# Substitutions in a minibinder against a Ruminococcus SMI1/KNR4 family protein

A strand tyrosine, flanked by another tyrosine and with a glutamate just beyond, marks the binding site on this SMI1/KNR4 family protein from Ruminococcus. The sequence shown may be one domain of the protein.

Target: MNKVIELIQQRSYGAYRLCPPLEEPQLSQAMTMLPNDLLEILKVSNGILELMTHPKANDGKPFVIGSILYPFDEIVSQTKVFNELYAVEGIVFAGNGAGGYFVIRPDGNIYLYEYVGEEGEYYAEDIIGYISKHYG

Starting binder, 63 residues: GALLIKIIIGDYIIKIQITVFEFPSGTIVVRVRIKRRPKDKQVADEEPIFLEFYVFDPNKDSN

Predicted structure:
């Protein structure tokens, strides 16, 4: 089992939903674009959804409120938008639900970009750290 | 949509995050999340101090 998926299951924070694995033709594109640790997750689950329940919403049934990790097509689209806004090299793999971008930069670390025109802030060493700190 | 407001109060940074979820049924859910951290701590160490979900159904709550 992938260590990120194990972490999500072990921490019991909120509901989540796994997605079908990333497959061709997008898998070949992902192999040229993504760092290996992110790619290995998408090979098991192409994105990971965050869910919640509320008695007055969706007839009390779970509903999606975001992505713990974006699927590949969203990584591509959000990275394009991020590059246009911040002019910084990096891969956007998640958002913070409030317009922020979680970004893997070439140094392999994860940064949070929340305010256009400001520097990104160091967030975590890797995706495990991101999960632990943002969803912990 | 989403809104992020940053307020600096003394040695603390307060972030107010408002997120709107729109559903095909017409239901709207608004999440209000407030986090606080000391200025000398990393953003990853911020603490949640408020979280509420407000649900609006235009068929029932169209006041």
């Amino acid at each position: 089992m992938n260590k990120v998926i194990e972490l999500i299951q072990q921490r019991s924070y909120g509901a989540y939903r796994l997605c079908p694995p990333l497959e061709e033709p997008q898998l070949s594109q992902a192999m040229t674009m993504l760092p290996n640790d992110l790619l290995e997750i998408l090979k098991v689950s192409n994105g990971i959804l965050e869910l919640m329940t509320h008695p007055k919403a969706n007839d009390g049934k779970p509903f999606v409120i975001g992505s713990i990790l974006y699927p590949f097509d969203e990584i591509v689209s959000q990275t394009k938008v991020f590059n246009e806004l911040y002019a910084v090299e990096g891969i956007v793999f998640a958002g913070n639900g409030a317009g922020g971008y979680f970004v893997i930069r070439p140094d392999g670390n994860i940064y949070l970009y929340e305010y256009v025109g400001e520097e990104g802030e160091y967030y975590a060493e890797d995706i495990i750290g991101y999960i632990s700190k943002h969803y912990g | 949509g989403a809104l992020l407001i940053k307020i600096i109060i003394g040695d603390y940074i307060i972030k107010i995050q408002i997120t709107v979820f729109e559903f095909p049924s017409g239901t709207i859910v608004v999440r209000v999340r407030i986090k606080r951290r000391p200025k000398d701590k990393q953003v990853a160490d911020e603490e949640p101090i408020f979280l509420e979900f407000y649900v609006f159904d235009p068929n029932k709550d169209s006041n």

Every structure here is modeled, and every binding outcome is a computed prediction rather than a measurement. Each mutant is compared with the parent sequence, meaning the best design so far.

## T to Q at position 27, A to S at position 44

Do these substitutions weaken or strengthen binding to the target?

Prediction: They strengthen it. In the binder's third strand, T27 has no steady contact, whereas the longer Q27 hydrogen-bonds to the target backbone at K56 and N58 and rests against A57. Loop residue S44 keeps alanine's packing against target Y123 and K133 and adds a hydrogen bond to the Y123 backbone. Binder F23 also reaches target N58, and binder R31 bonds to the target's G97 backbone. Either substitution may help, and both enter the parent sequence.

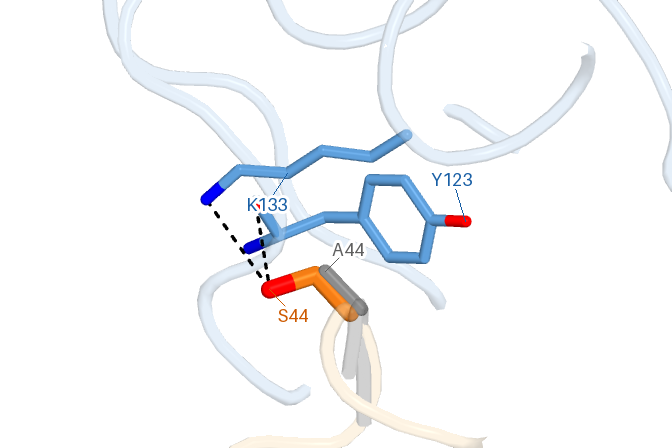
A to S at position 44 beside target Y123 and K133, with the old side chain gray, the new one orange and target residues blue. Each close-up shows one of several predicted models, with close polar atoms joined by dashes; the text counts only contacts that most of the models share.

## K to F at position 6, S to E at position 44

Is this mutant a gain or a loss for binding?

Prediction: Seemingly a large loss. No reliable pose emerges. Phenylalanine cannot reproduce the salt bridge from the binder's first-strand K6 to target E118, and glutamate may fit poorly where serine meets target Y123.

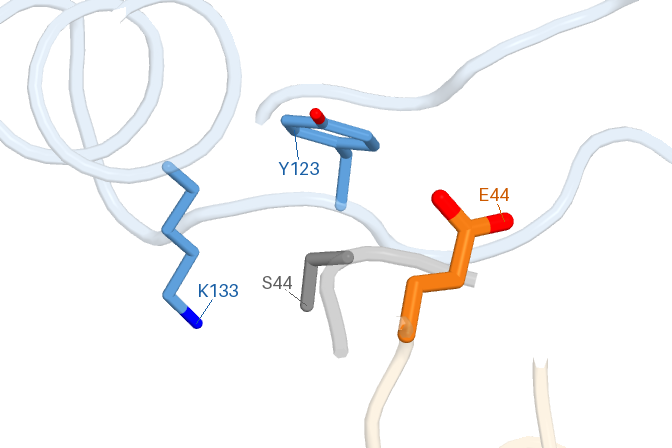
S to E at position 44 near target Y123 and K133, with the mutant laid onto the earlier pose.

## K to H at position 15, R to F at position 33

What consequence does this pair have for binding?

Prediction: Binding becomes much weaker. The model cannot place the binder confidently. Histidine, shorter and mostly neutral, is a poor replacement in the salt bridge from second-strand K15 to target E114. Phenylalanine's ring cannot supply third-strand R33's hydrogen bond to the target's N96 backbone.

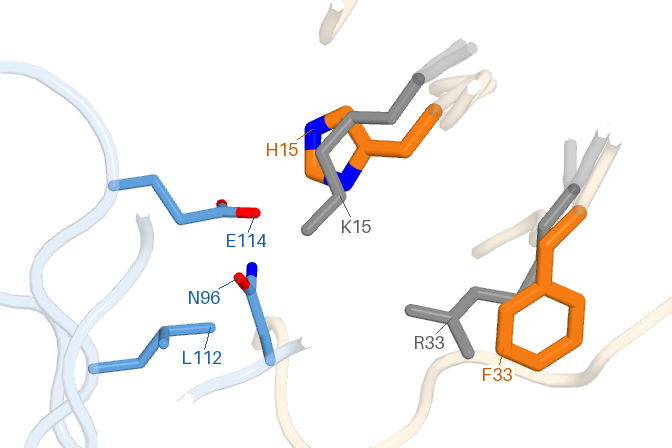
K to H at position 15 and R to F at position 33, with target N96, L112 and E114.

## L to K at position 4, F to L at 21, R to N at 37, V to S at 55

Is this combination expected to enhance or reduce affinity?

Prediction: Expected to reduce it sharply. The pose is uncertain. In the parent's strands, L4 lies against target E114, F21 against I65, and V55 against H54, K56 and A57, while R37 pairs with target E121. Smaller or more polar side chains and a lost charge could all contribute.

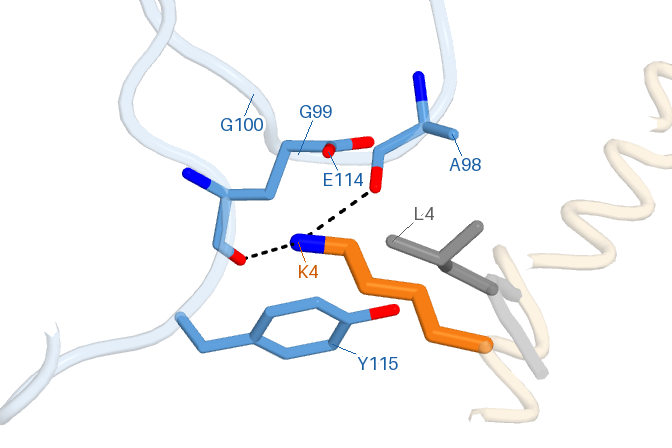
L to K at position 4, near target A98, E114 and Y115.

## K to R at position 6, Q to R at position 42

Is this a gain-of-affinity mutant?

Prediction: Yes, affinity improves. Binder R6 preserves the salt bridge to target E118 and adds packing against Y115, plausibly because arginine's flat tip suits an aromatic ring. Loop residue R42 lies against target Y122, as glutamine does. Although binder R31 loses its bond to target G97, both arginines are carried forward.

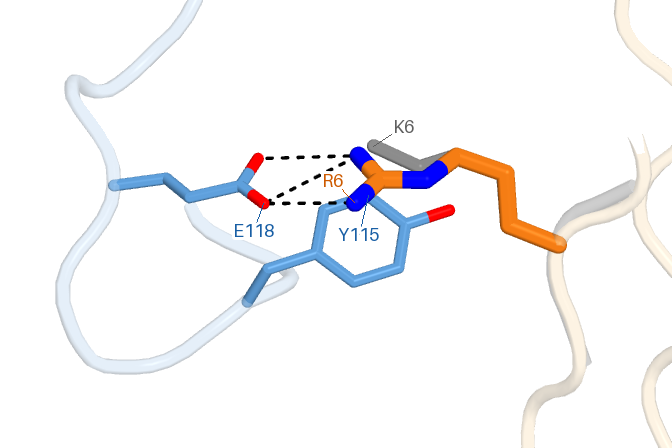
K to R at position 6, with target Y115 and E118.

## T to Q at position 19, P to K at position 48

Do these substitutions weaken or strengthen binding?

Prediction: They weaken it greatly. No trustworthy complex results. The binder's second-strand T19 hydrogen-bonds to the target's G97 backbone, and glutamine may be too long for that spacing. Fourth-strand P48 has no steady contact to lose.

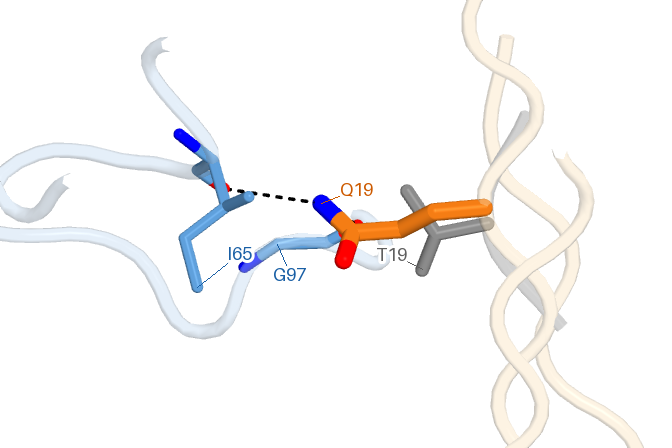
T to Q at position 19, with target I65 and G97.

## K to Y at position 35, P to K at 48, E to K at 52, F to W at 53

Does binding gain or lose from this combination?

Prediction: Seemingly a gain. In the binder's fourth strand, F53 contacts target M52, and the larger W53 covers I65 too, which suits this hydrophobic patch. Binder position 35 only grazes target H134 either way, and positions 48 and 52 remain without steady contacts. No substitution is isolated, and all four join the parent sequence. Since K48 is tolerated here, Q19 is the likelier cause of the previous result.

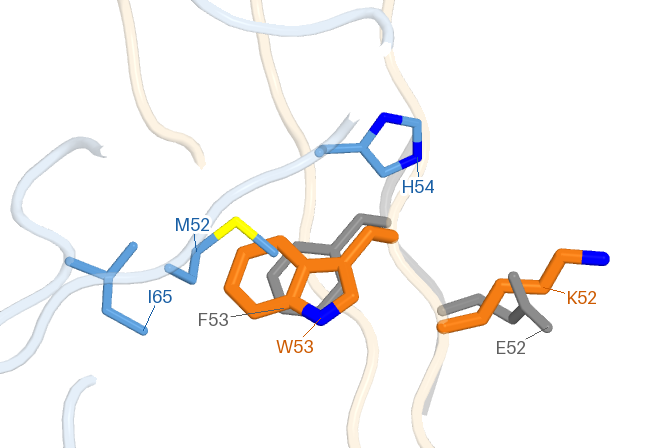
F to W at position 53 and E to K at position 52, with target M52, H54 and I65.

## R to K at position 6, Q to T at 27, Y to K at 35, W to F at 53

What do these reversions do to binding?

Prediction: Binding becomes far weaker. The pose is unreliable. The mutant gives up binder R6 against target Y115, Q27 at the K56 and N58 backbone, and W53 over M52 and I65, along with the peripheral Y35. The starting binder has all the restored residues and does adopt a pose, so contacts alone do not explain this result.

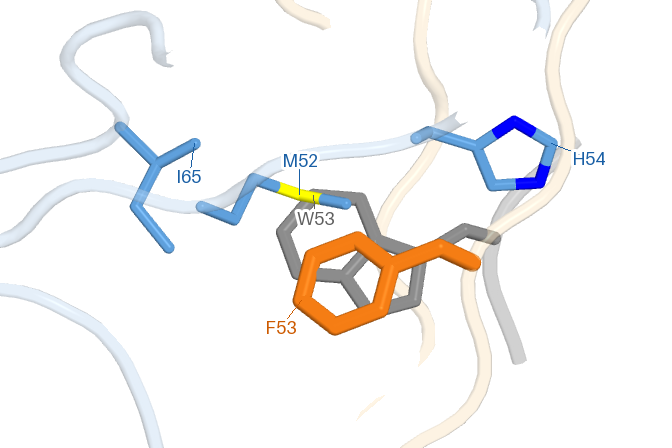
W to F at position 53, with target M52, H54 and I65.

## S to F at position 44, D to E at position 45

Should this pair enhance or reduce affinity?

Prediction: Expected to reduce it greatly. Binder F44 still touches target Y123 and forms a backbone hydrogen bond to K133, but serine's bond to Y123 is gone. E45 lacks aspartate's faint contact with target K133. Binder R42 also leaves target Y122, and V43 leaves L112 and E121, suggesting that added bulk displaces the loop.

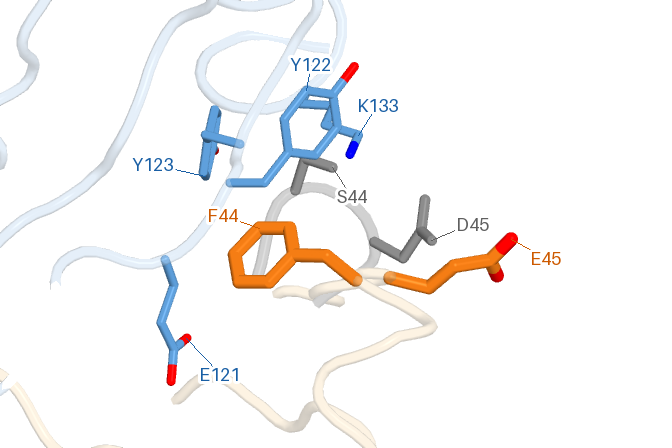
S to F at position 44 and D to E at position 45, with target E121, Y122, Y123 and K133 and the old binder laid onto the new pose.

## R to M at position 6, K to I at 15, Q to F at 17, R to Y at 37

Does this mutant gain affinity?

Prediction: No, affinity falls steeply. The model finds no dependable arrangement. Binder R6, K15 and R37 pair with target E118, E114 and E121, respectively, and uncharged replacements probably suit this acidic surface poorly. Phenylalanine may also crowd target A98, where the binder's second-strand Q17 rests.

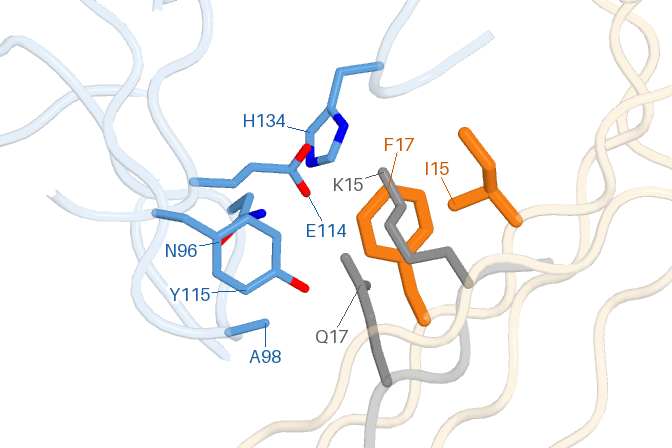
Q to F at position 17 and K to I at position 15, with target N96, A98, E114, Y115 and H134.

## Q to V at position 27, W to F at position 53

Does this pair weaken or strengthen binding?

Prediction: It weakens it. Binder V27 merely brushes target A57, and its side chain cannot hydrogen-bond to the K56 and N58 backbone. Binder F23 loses target N58, while V29 gains F63. Here F53 reaches target M52 and I65 just as tryptophan does, so position 27 is the likelier cause.

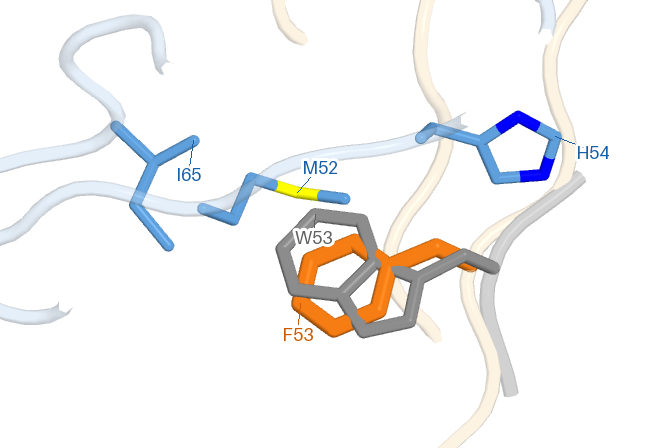
W to F at position 53, with target M52, H54 and I65.

## F to I at position 23, R to D at position 37

Is this mutant a gain or a loss for binding?

Prediction: Seemingly a heavy loss. The binder's second-strand I23 retains target N58 and F63 and adds A57. D37 loses the salt bridge to target E121 and only skims Y115. Binder R42 comes away from target Y122, and V43 from L112 and E121. New contacts from binder Q17, S25 and V29 to target E114, N58 and F63, respectively, apparently cannot compensate. Repulsion between D37 and the target's glutamates is a plausible cause.

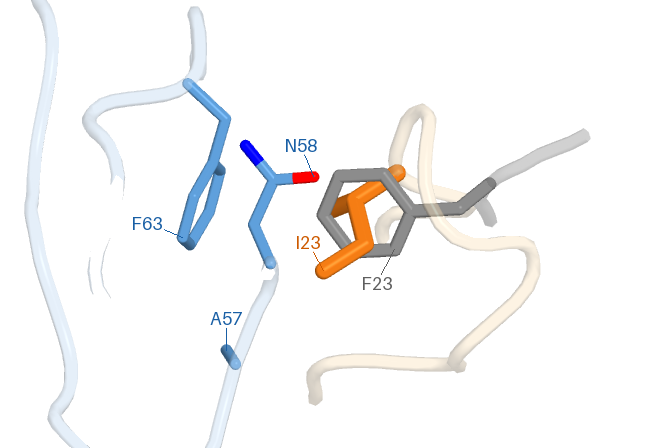
F to I at position 23, with target A57, N58 and F63.

## A to G at position 2, R to K at 6, T to A at 19, R to Q at 42

What consequence does this combination have for binding?

Prediction: Binding becomes much weaker. Binder K6 still meets target Y115 and E118, and Q42 still meets Y122. However, first-strand G2 lacks the methyl group that touches target A98, and A19 lacks the hydroxyl that bonds to the G97 backbone. These small contacts may account for much of the decline.

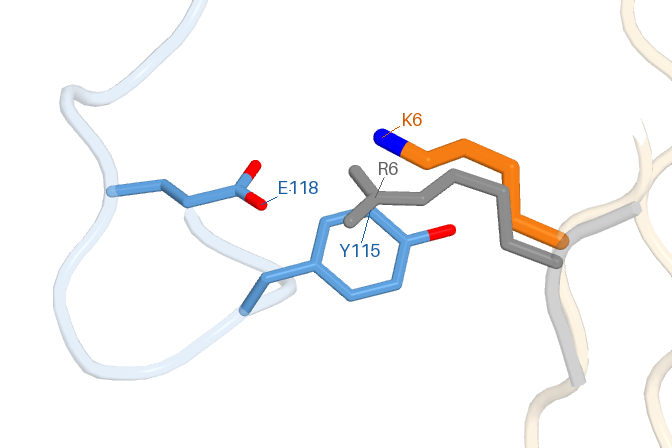
R to K at position 6, with target Y115 and E118.

## F to L at position 21, V to K at position 43

Is this pair expected to enhance or reduce affinity?

Prediction: Expected to reduce it severely. The binder's placement is uncertain. Leucine may cover target I65 less well than F21 does. In the binder's loop, V43 nestles against target L112, E121 and Y123, where a long, charged lysine may not fit despite the nearby glutamate.

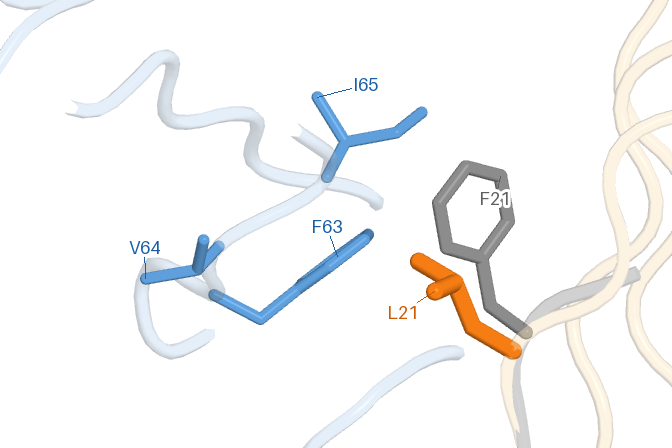
F to L at position 21, with target F63, V64 and I65.

## F to W at position 23, S to M at position 44

Is this a gain-of-affinity mutant?

Prediction: No, affinity drops sharply. No convincing pose is found. Tryptophan may crowd target N58 and F63, which binder F23 contacts. Methionine, like glutamate and phenylalanine before it, replaces the small hydroxyl beside target Y123 with something bulkier.

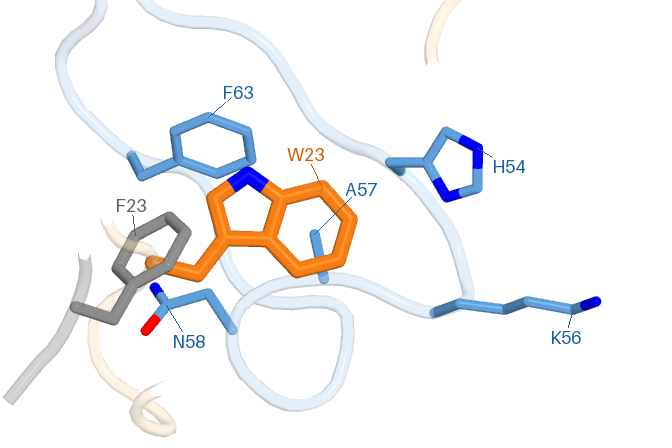
F to W at position 23 near target H54, K56, A57, N58 and F63, with the mutant laid onto the earlier pose.

## R to K at position 33, R to I at position 37

Do these substitutions weaken or strengthen binding?

Prediction: They weaken it greatly. Neither new residue holds a steady contact, so the bond to the target's N96 backbone and the salt bridge to E121 disappear. Binder S44 also loses its bond to target Y123, while Q27 gains packing on A57 and V43 a backbone bond to E121. Lysine keeps the charge at position 33 but apparently lacks the reach or geometry of arginine.

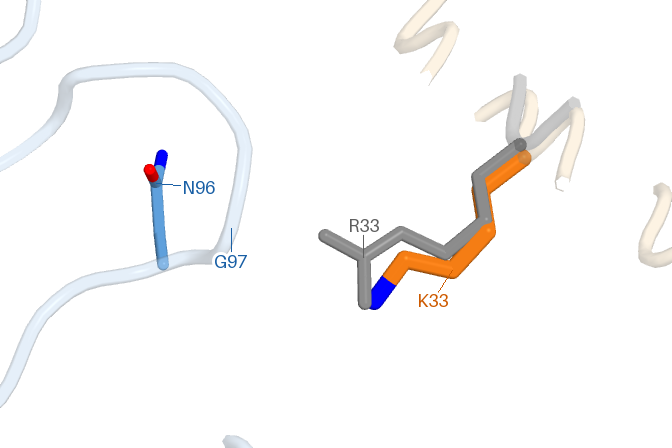
R to K at position 33, with target N96 and G97.

## What this target wants from a binder

The best design is the mutant that introduces Y35, K48, K52 and W53, and it also carries R6, Q27, R42 and S44. It has a confidently modeled interface and is predicted to bind far better than the starting binder.

Final binder: GALLIRIIIGDYIIKIQITVFEFPSGQIVVRVRIYRRPKDKRVSDEEKIFLKWYVFDPNKDSN

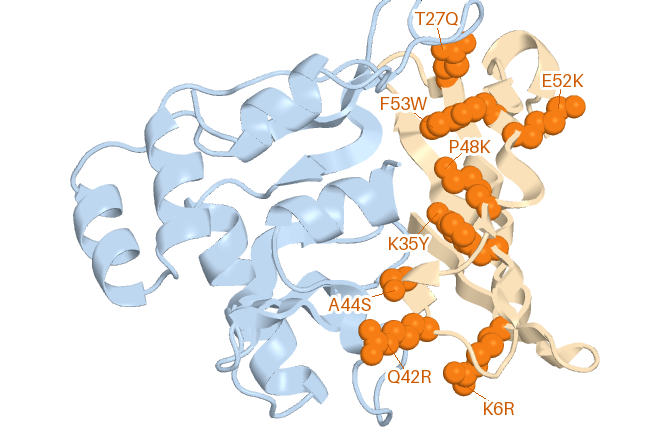
The final complex, with the target pale blue, the binder pale orange and side chains that differ from the start as orange spheres.

Because the substitutions come in groups, each position's preference is an inference. The predictions favor positive side chains at binder positions 6, 15 and 37, facing target E118, E114 and E121. They favor hydrogen-bond donors of suitable length for the target's exposed backbone: T19 for G97, Q27 for K56 and N58, R33 for N96, and S44 for Y123.

For packing, they favor aromatic binder residues at 21, 23 and 53 over target I65, F63 and M52. Compact nonpolar residues at 2, 43 and 55 suit target A98, the L112 and Y123 surface, and the H54 to A57 loop. Binder L4 and R42 rest against target Y115 and Y122.

The predictions argue against removing the positive charges, placing an acid at binder position 37, adding bulk at 19 or 44, or stripping the hydrogen-bonding groups from 19, 27 and 33.